The target is a cupin domain-containing protein from a Euryarchaeota archaeon, possibly a single domain of it.

Target sequence: MGAIVRNLPEEPWEKGIGPGIVDKKIMGPNDSNFMLMGLAKMEPGVKSPPHRHRYTQVFYFVDGKGQVVVDGEKHEVGPGSVVRFVHAEEHTVINPGPGPLTLIEVRVLPRGQTVWE

Starting antibody Fv, numbered sequentially along VH and along VL: VH: QVQLVQSGAEVKKPGASVKLSCKASGYTITDYGIHWVRQAPGQSLEWLGWIDFEDGETQYSQKFQDRVTITRDTSARTSYMELSSLRSGDTAVYFCARGFVYGYLSYFDYWGKGTLVTVSS VL: DIQMTQSPDSLAVSLGERATINCKSSQSLLNLWYLIELLAWYQQKPGQPPKVLIYWGDSRYSGVPDRFSASGSGTDFTLTISSLQAADVAVYYCHQSYDEPSTFGQGTKVEIK

The two are predicted to dock like this:
């Protein structure tokens, strides 16, 4: 078979990176050496653990309204919003509610498995 | 504010069992797990196992698997750890700690004060 | 089991000077989905439970002073206290949660010189 077609709404959620966060793997570690991609959903009132990382990360917001705090600076986000992390910015995603906040996240490794600093 | 309140010190003889408690407050307990970790006098920390408050799923260190049982009572907001067939080497402070459900993603951000268990003849 | 080895076992540092603690794991601690190091650092003072300082390799826990920082990847990790204060006298532990059983280093005692 050539292409893989999946209907994510028909697939179960898995526990994500923190409490009240669930995700689905779109491109997992066994699918690519260069990128990972997932769909994440955050319940109302949830705040992701603040952290930073050396790889490039992109968020694309699909549904709901929320906030992303980047190096202490708050940004409002909603459907169509894009956030890109390329300089190890500390970040937190916040869903103040009232509905779920849904986003696609991409994790990118430069030229394969390169740790950039 | 998050608190983990542990039961009081125990003195036991070899061969006995001990059941310790850890009552959680100040957060949604079904979103987290409780890990049990001990520290013998002058020694490092040793992980015993964890329990998911939501569904009661447990994992145990293989070293303790035959002797440890971790349970929870969601309505009482309490996890219990029972260690059987006690020996002098089980003398330690036993901590409960809050972590994420999957042990391999977990860091322990809140700890109880610990319960001293002394095993002596 | 993943072995965690800290160095040194103890160190004495003058107030205001830099303290550096190393931790080495017997295998890589990198989670391949989240691309995070499953390594944490804890501070423990006598008669108290451990207190988390750093999680996921280099993320500082809320309320931890910025003089605490961490770095490293794969198998080699470092905790740094940039300007030692009296309140920083404690034993420090690294901790891996990559594989069960999760394991701790033997600890590094930090004292004022």
């Amino acid at each position: 078979m050539g292409a893989i077609v999946r209907n994510l709404p028909e697939e179960p959620w898995e526990k994500g990176i923190g409490p009240g966060i669930v995700d689905k793997k779109i491109m997992g570690p066994n699918d690519s050496n260069f990128m990972l991609m997932g769909l994440a959903k955050m319940e109302p009132g949830v705040k992701s653990p603040p952290h930073r990382h050396r790889y490039t990360q992109v968020f694309y917001f699909v549904d709901g309204k929320g906030q992303v705090v980047v190096d202490g600076e708050k940004h409002e986000v909603g459907p169509g919003s894009v956030v890109r992390f390329v300089h190890a910015e500390e970040h937190t995603v916040i869903n103040p509610g009232p509905g779920p906040l849904t986003l696609i996240e991409v994790r990118v490794l430069p030229r394969g498995q390169t740790v950039w600093e | 504010q998050v608190q983990l309140v542990q039961s009081g010190a125990e003195v036991k003889k070899p061969g006995a069992s001990v059941k310790l408690s850890c009552k959680a407050s100040g957060y949604t307990i079904t979103d987290y797990g409780i890990h049990w970790v001990r520290q013998a006098p002058g020694q490092s920390l040793e992980w015993l196992g964890w329990i998911d408050f939501e569904d009661g799923e447990t994992q145990y260190s293989q070293k303790f698997q035959d002797r440890v049982t971790i349970t929870r009572d969601t309505s009482a907001r309490t996890s219990y750890m029972e260690l059987s067939s006690l020996r002098s080497g089980d003398t330690a402070v036993y901590f409960c700690a809050r972590g994420f459900v999957y042990g391999y993603l977990s860091y322990f951000d809140y700890w109880g004060k610990g319960t001293l268990v002394t095993v002596s003849s | 089991d993943i072995q965690m080895t800290q160095s040194p076992d103890s160190l004495a540092v003058s107030l205001g000077e830099r303290a550096t603690i190393n931790c080495k794991s017997s295998q890589s601690l990198l989670n391949l989905w989240y691309l995070i190091e499953l390594l944490a650092w804890y501070q423990q003072k006598p008669g108290q439970p451990p207190k988390v300082l750093i999680y996921w390799g280099d993320s500082r826990y809320s309320g931890v002073p910025d003089r605490f920082s961490a770095s490293g990847s794969g198998t080699d990790f470092t905790l740094t206290i940039s300007s030692l204060q009296a309140a920083d006298v404690a034993v420090y532990y690294c901790h891996q949660s990559y594989d069960e059983p999760s394991t701790f280093g033997q600890g590094t005692k930090v004292e004022i010189k």

All structures and mutation effects described here come from computational prediction, and none has been measured.

VH F100L + VL Y55L is predicted to be severely damaging. In the starting design, which serves as the parent, VH F100 lies against target G18 and P19, while VL Y55 rests on target P49 and hydrogen-bonds to the P50 backbone. Leucine offers neither a flat ring to stack on proline nor a hydroxyl, which may explain why no reliable binding mode emerges.

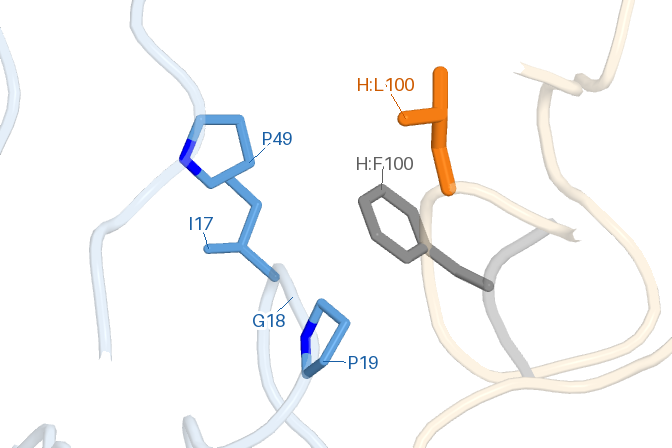
VH F100L overlaid on the parent's pose near target I17, G18, P19 and P49, with the old side chain gray, the new one orange and target residues blue. These views use one predicted model apiece and draw its polar contacts as dashes; the text goes by what most predictions agree on, which may be fewer bonds.

For VH G103S, the predicted effect is negative. Neither residue makes a lasting target contact, so the interface offers no explanation, although CDR-H3 may need glycine's flexibility here.

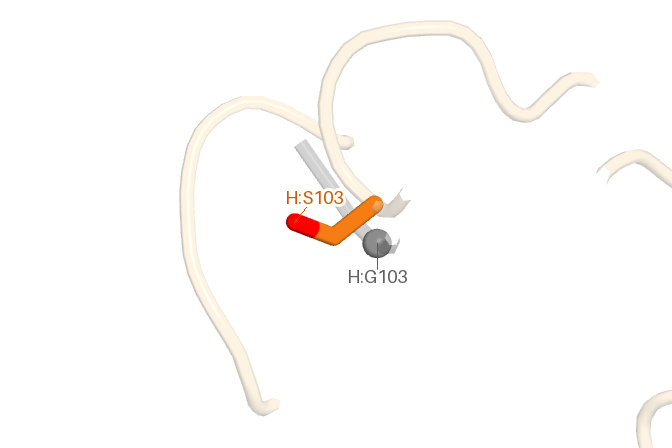
VH G103S, with no target residue close enough to be drawn.

VL L32F + W33Q is predicted to destabilize the complex greatly. In the parent, VL L32 touches target P29, and VL W33 covers target K25, G28, P29 and L36 to G38, with a backbone hydrogen bond to R107. The candidate cannot be placed with confidence. Losing a broad aromatic surface is a plausible cause, but the mutations are not separated.

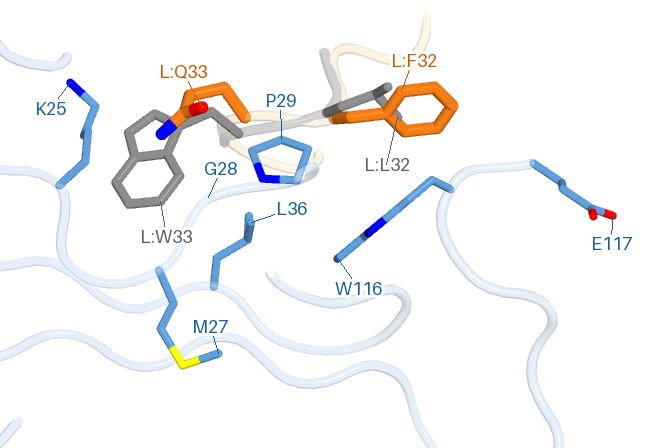
VL L32F + W33Q near target K25, M27, G28, P29, L36 and W116.

VH V101G + VL G57A is predicted to be advantageous and becomes the parent. VH V101 leans on target K15, whereas the glycine only grazes I17, and VL position 57 has no persistent contact in either form. The contacts neither explain the gain nor assign it to one mutation.

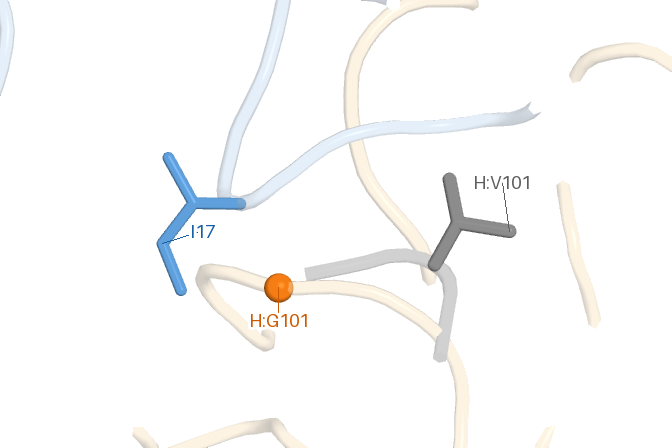
VH V101G near target I17, with the earlier binder overlaid on the new pose.

VL L32E is predicted to strengthen binding and is carried forward. Both residues sit against target P29, and no new salt bridge appears. Glutamate may keep that contact through its methylene groups while presenting a more favorable tip to solvent.

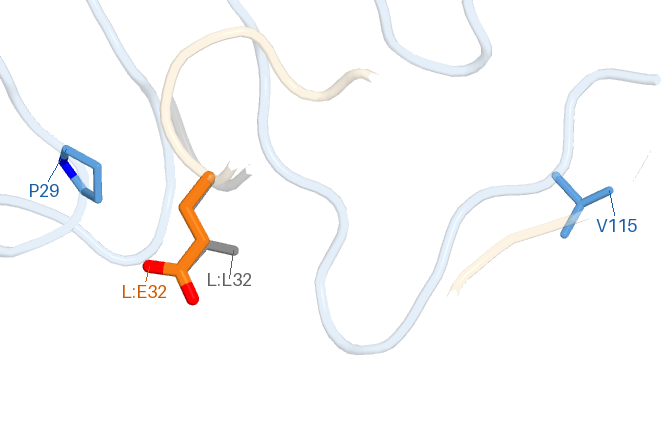
VL L32E beside target P29 and V115.

With VL L35Y + W56Q, the predicted effect is strongly negative. The parent's VL L35 nestles among target L36, Y55, R107 and L109, and VL W56 meets target I17, P49 and H51. No dependable pose remains. Tyrosine may crowd the first site, glutamine may leave the second underfilled, or both.

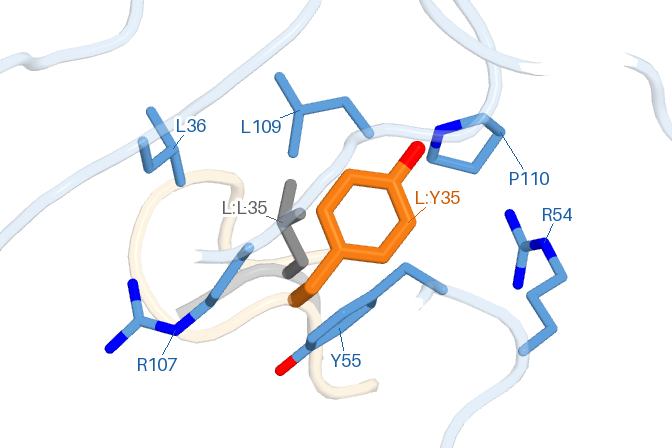
VL L35Y among target L36, R54, Y55, R107, L109 and P110.

VH D55W + VL Y55D is predicted to weaken binding sharply, leaving the pose unresolved. VH D55 only brushes target K15 in the parent, so the likelier cost is the loss of VL Y55, with its ring on target P49 and its hydrogen bond to P50. The added tryptophan could also contribute.

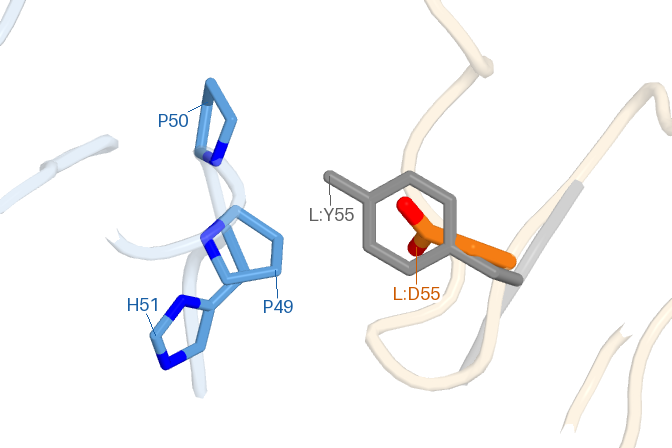
VL Y55D overlaid on the parent's pose near target P49, P50 and H51.

VH D31F is predicted to be damaging. The aspartate contacts target P19, whereas the phenylalanine settles on G20, and VH Y102 gains a contact with target G18. In this background the ring apparently gains too little to offset leaving P19.

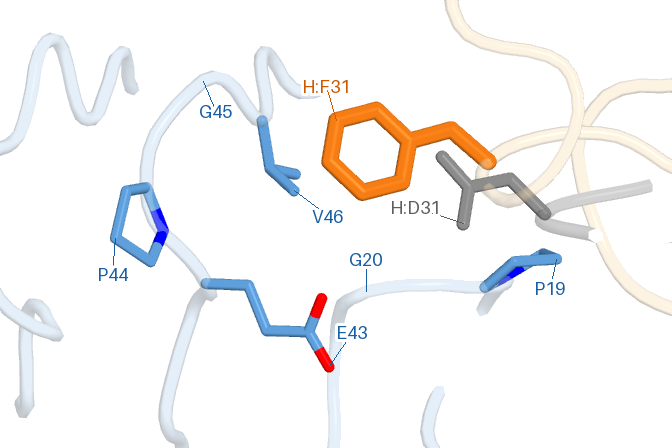
VH D31F near target P19, G20 and E43 to V46.

VL W33Y is predicted to be tolerated, with essentially no change, and the parent is kept. Tyrosine preserves most of the tryptophan's contacts and adds hydrogen bonds to the backbone of target M37 and G38. VL L35 also reaches target W116, but VL Y34 loses its hydrogen bond to the target I17 backbone, so gains and losses may cancel.

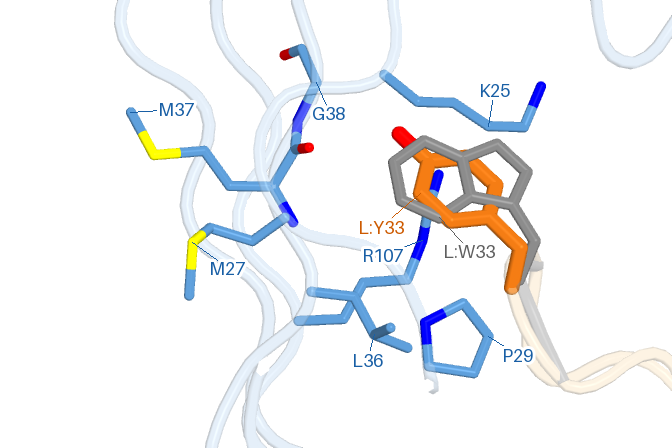
VL W33Y against target K25, M27, P29, L36, M37, G38 and R107.

VH Y102Q + VL E32F is predicted to destabilize the complex. The glutamine keeps the tyrosine's contact with target K15 and adds hydrogen bonds to the K15 and G16 backbone. The phenylalanine stays on target P29 and reaches W116, but VL W33 loses its hold on P29. That disturbance of a neighbor may outweigh the new contacts.

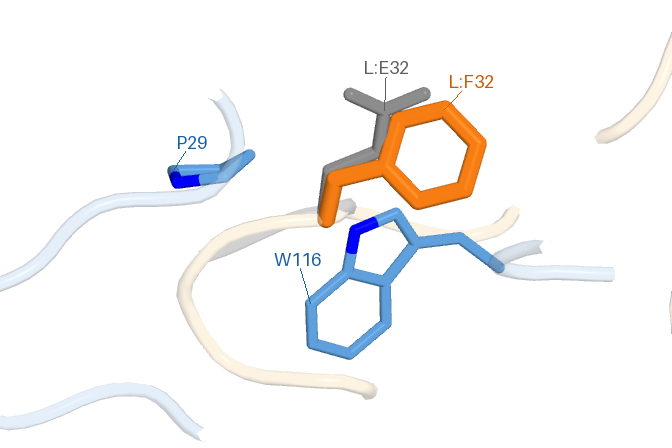
VL E32F beside target P29 and W116.

For VH D31F + Y102G, the predicted effect is positive, and this candidate becomes the parent. VH F31 now keeps target P19 and extends to G20, E43 and V46. Glycine gives up the tyrosine's contact with target K15, and VH F100 trades target P49 for I17. Since D31F alone is unfavorable, removing the tyrosine may let the rings seat better, although Y102G is not tested by itself.

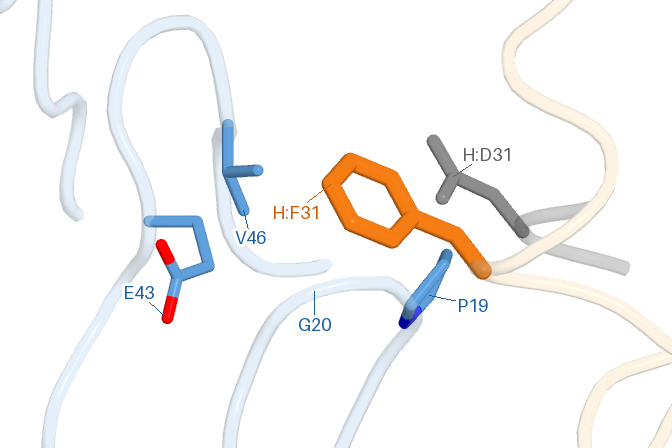
VH D31F against target P19, G20, E43 and V46.

VH G101S + VL S59W is predicted to be highly damaging. The parent's residues only skim the target, VH G101 at K15 and VL S59 at P50 to R52. The new serine meets target P19, the tryptophan lies on target R52 to R54 and A88, and the pose shifts. VL D58 gains a salt bridge to target R54, but VH F31 loses target G20 and E43, and VH Y32 loses P19. The added bulk probably displaces the binder.

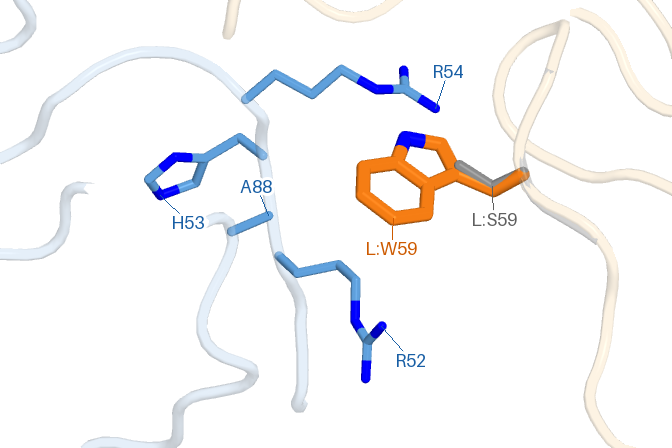
VL S59W near target R52, H53, R54 and A88, with the earlier binder overlaid on the new pose.

VL D58S is predicted to be neutral and is not retained. Neither side chain engages the target steadily, consistent with this charge mattering little in the parent's pose.

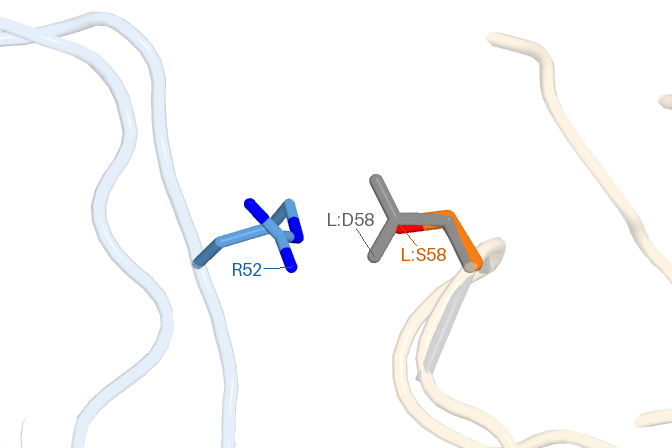
VL D58S near target R52.

VL W33Y + E37N + D99K is predicted to stabilize the complex and is adopted. VL Y33 again replaces the tryptophan's packing on target G28 and G38 with hydrogen bonds to the M37 and G38 backbone. VL positions 37 and 99 make no sustained contact before or after. Because W33Y is neutral in an earlier parent, removing two negative charges may help indirectly, but no mutation can be singled out.

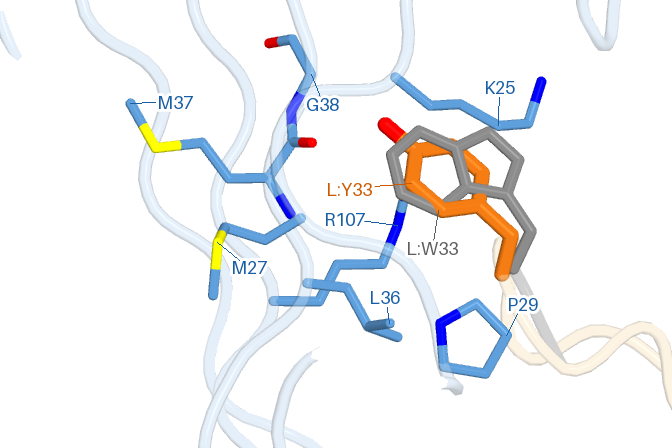
VL W33Y against target K25, M27, P29, L36, M37, G38 and R107.

The best design carries VH D31F + V101G + Y102G and VL L32E + W33Y + E37N + G57A + D99K. It has a confidently modelled interface and is predicted to bind far better than the start.

Final sequence: VH: QVQLVQSGAEVKKPGASVKLSCKASGYTITFYGIHWVRQAPGQSLEWLGWIDFEDGETQYSQKFQDRVTITRDTSARTSYMELSSLRSGDTAVYFCARGFGGGYLSYFDYWGKGTLVTVSS VL: DIQMTQSPDSLAVSLGERATINCKSSQSLLNEYYLINLLAWYQQKPGQPPKVLIYWADSRYSGVPDRFSASGSGTDFTLTISSLQAADVAVYYCHQSYKEPSTFGQGTKVEIK

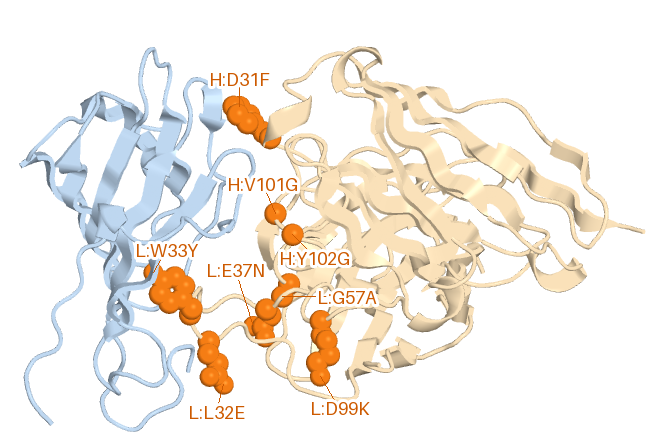
The final complex, with the target pale blue, the binder pale orange and side chains that differ from the start as orange spheres.

Overall, the predictions favor aromatic rings on the target's glycine- and proline-rich loops: VH F31, Y32 and F100 around target P19, and VL Y55 and W56 around target P49. VH F31 is favored only alongside glycine at VH 102, and the best design has glycines throughout VH 101 to 103. Target K25 and L36 to G38 accept tryptophan or tyrosine at VL 33, flanked by glutamate at VL 32 and by VL L35 against target L36, Y55, R107 and L109. VH D52 forms a salt bridge with target K15 and VL Y34 hydrogen-bonds to target D23, though neither is varied.

The predictions argue against serine at VH 103 and, from paired mutations only, against removing the aromatics at VH 100 and VL 33, 55 and 56 or adding bulk at VL 32, 35 and 59. New contacts appear to be of little value when they displace established ones.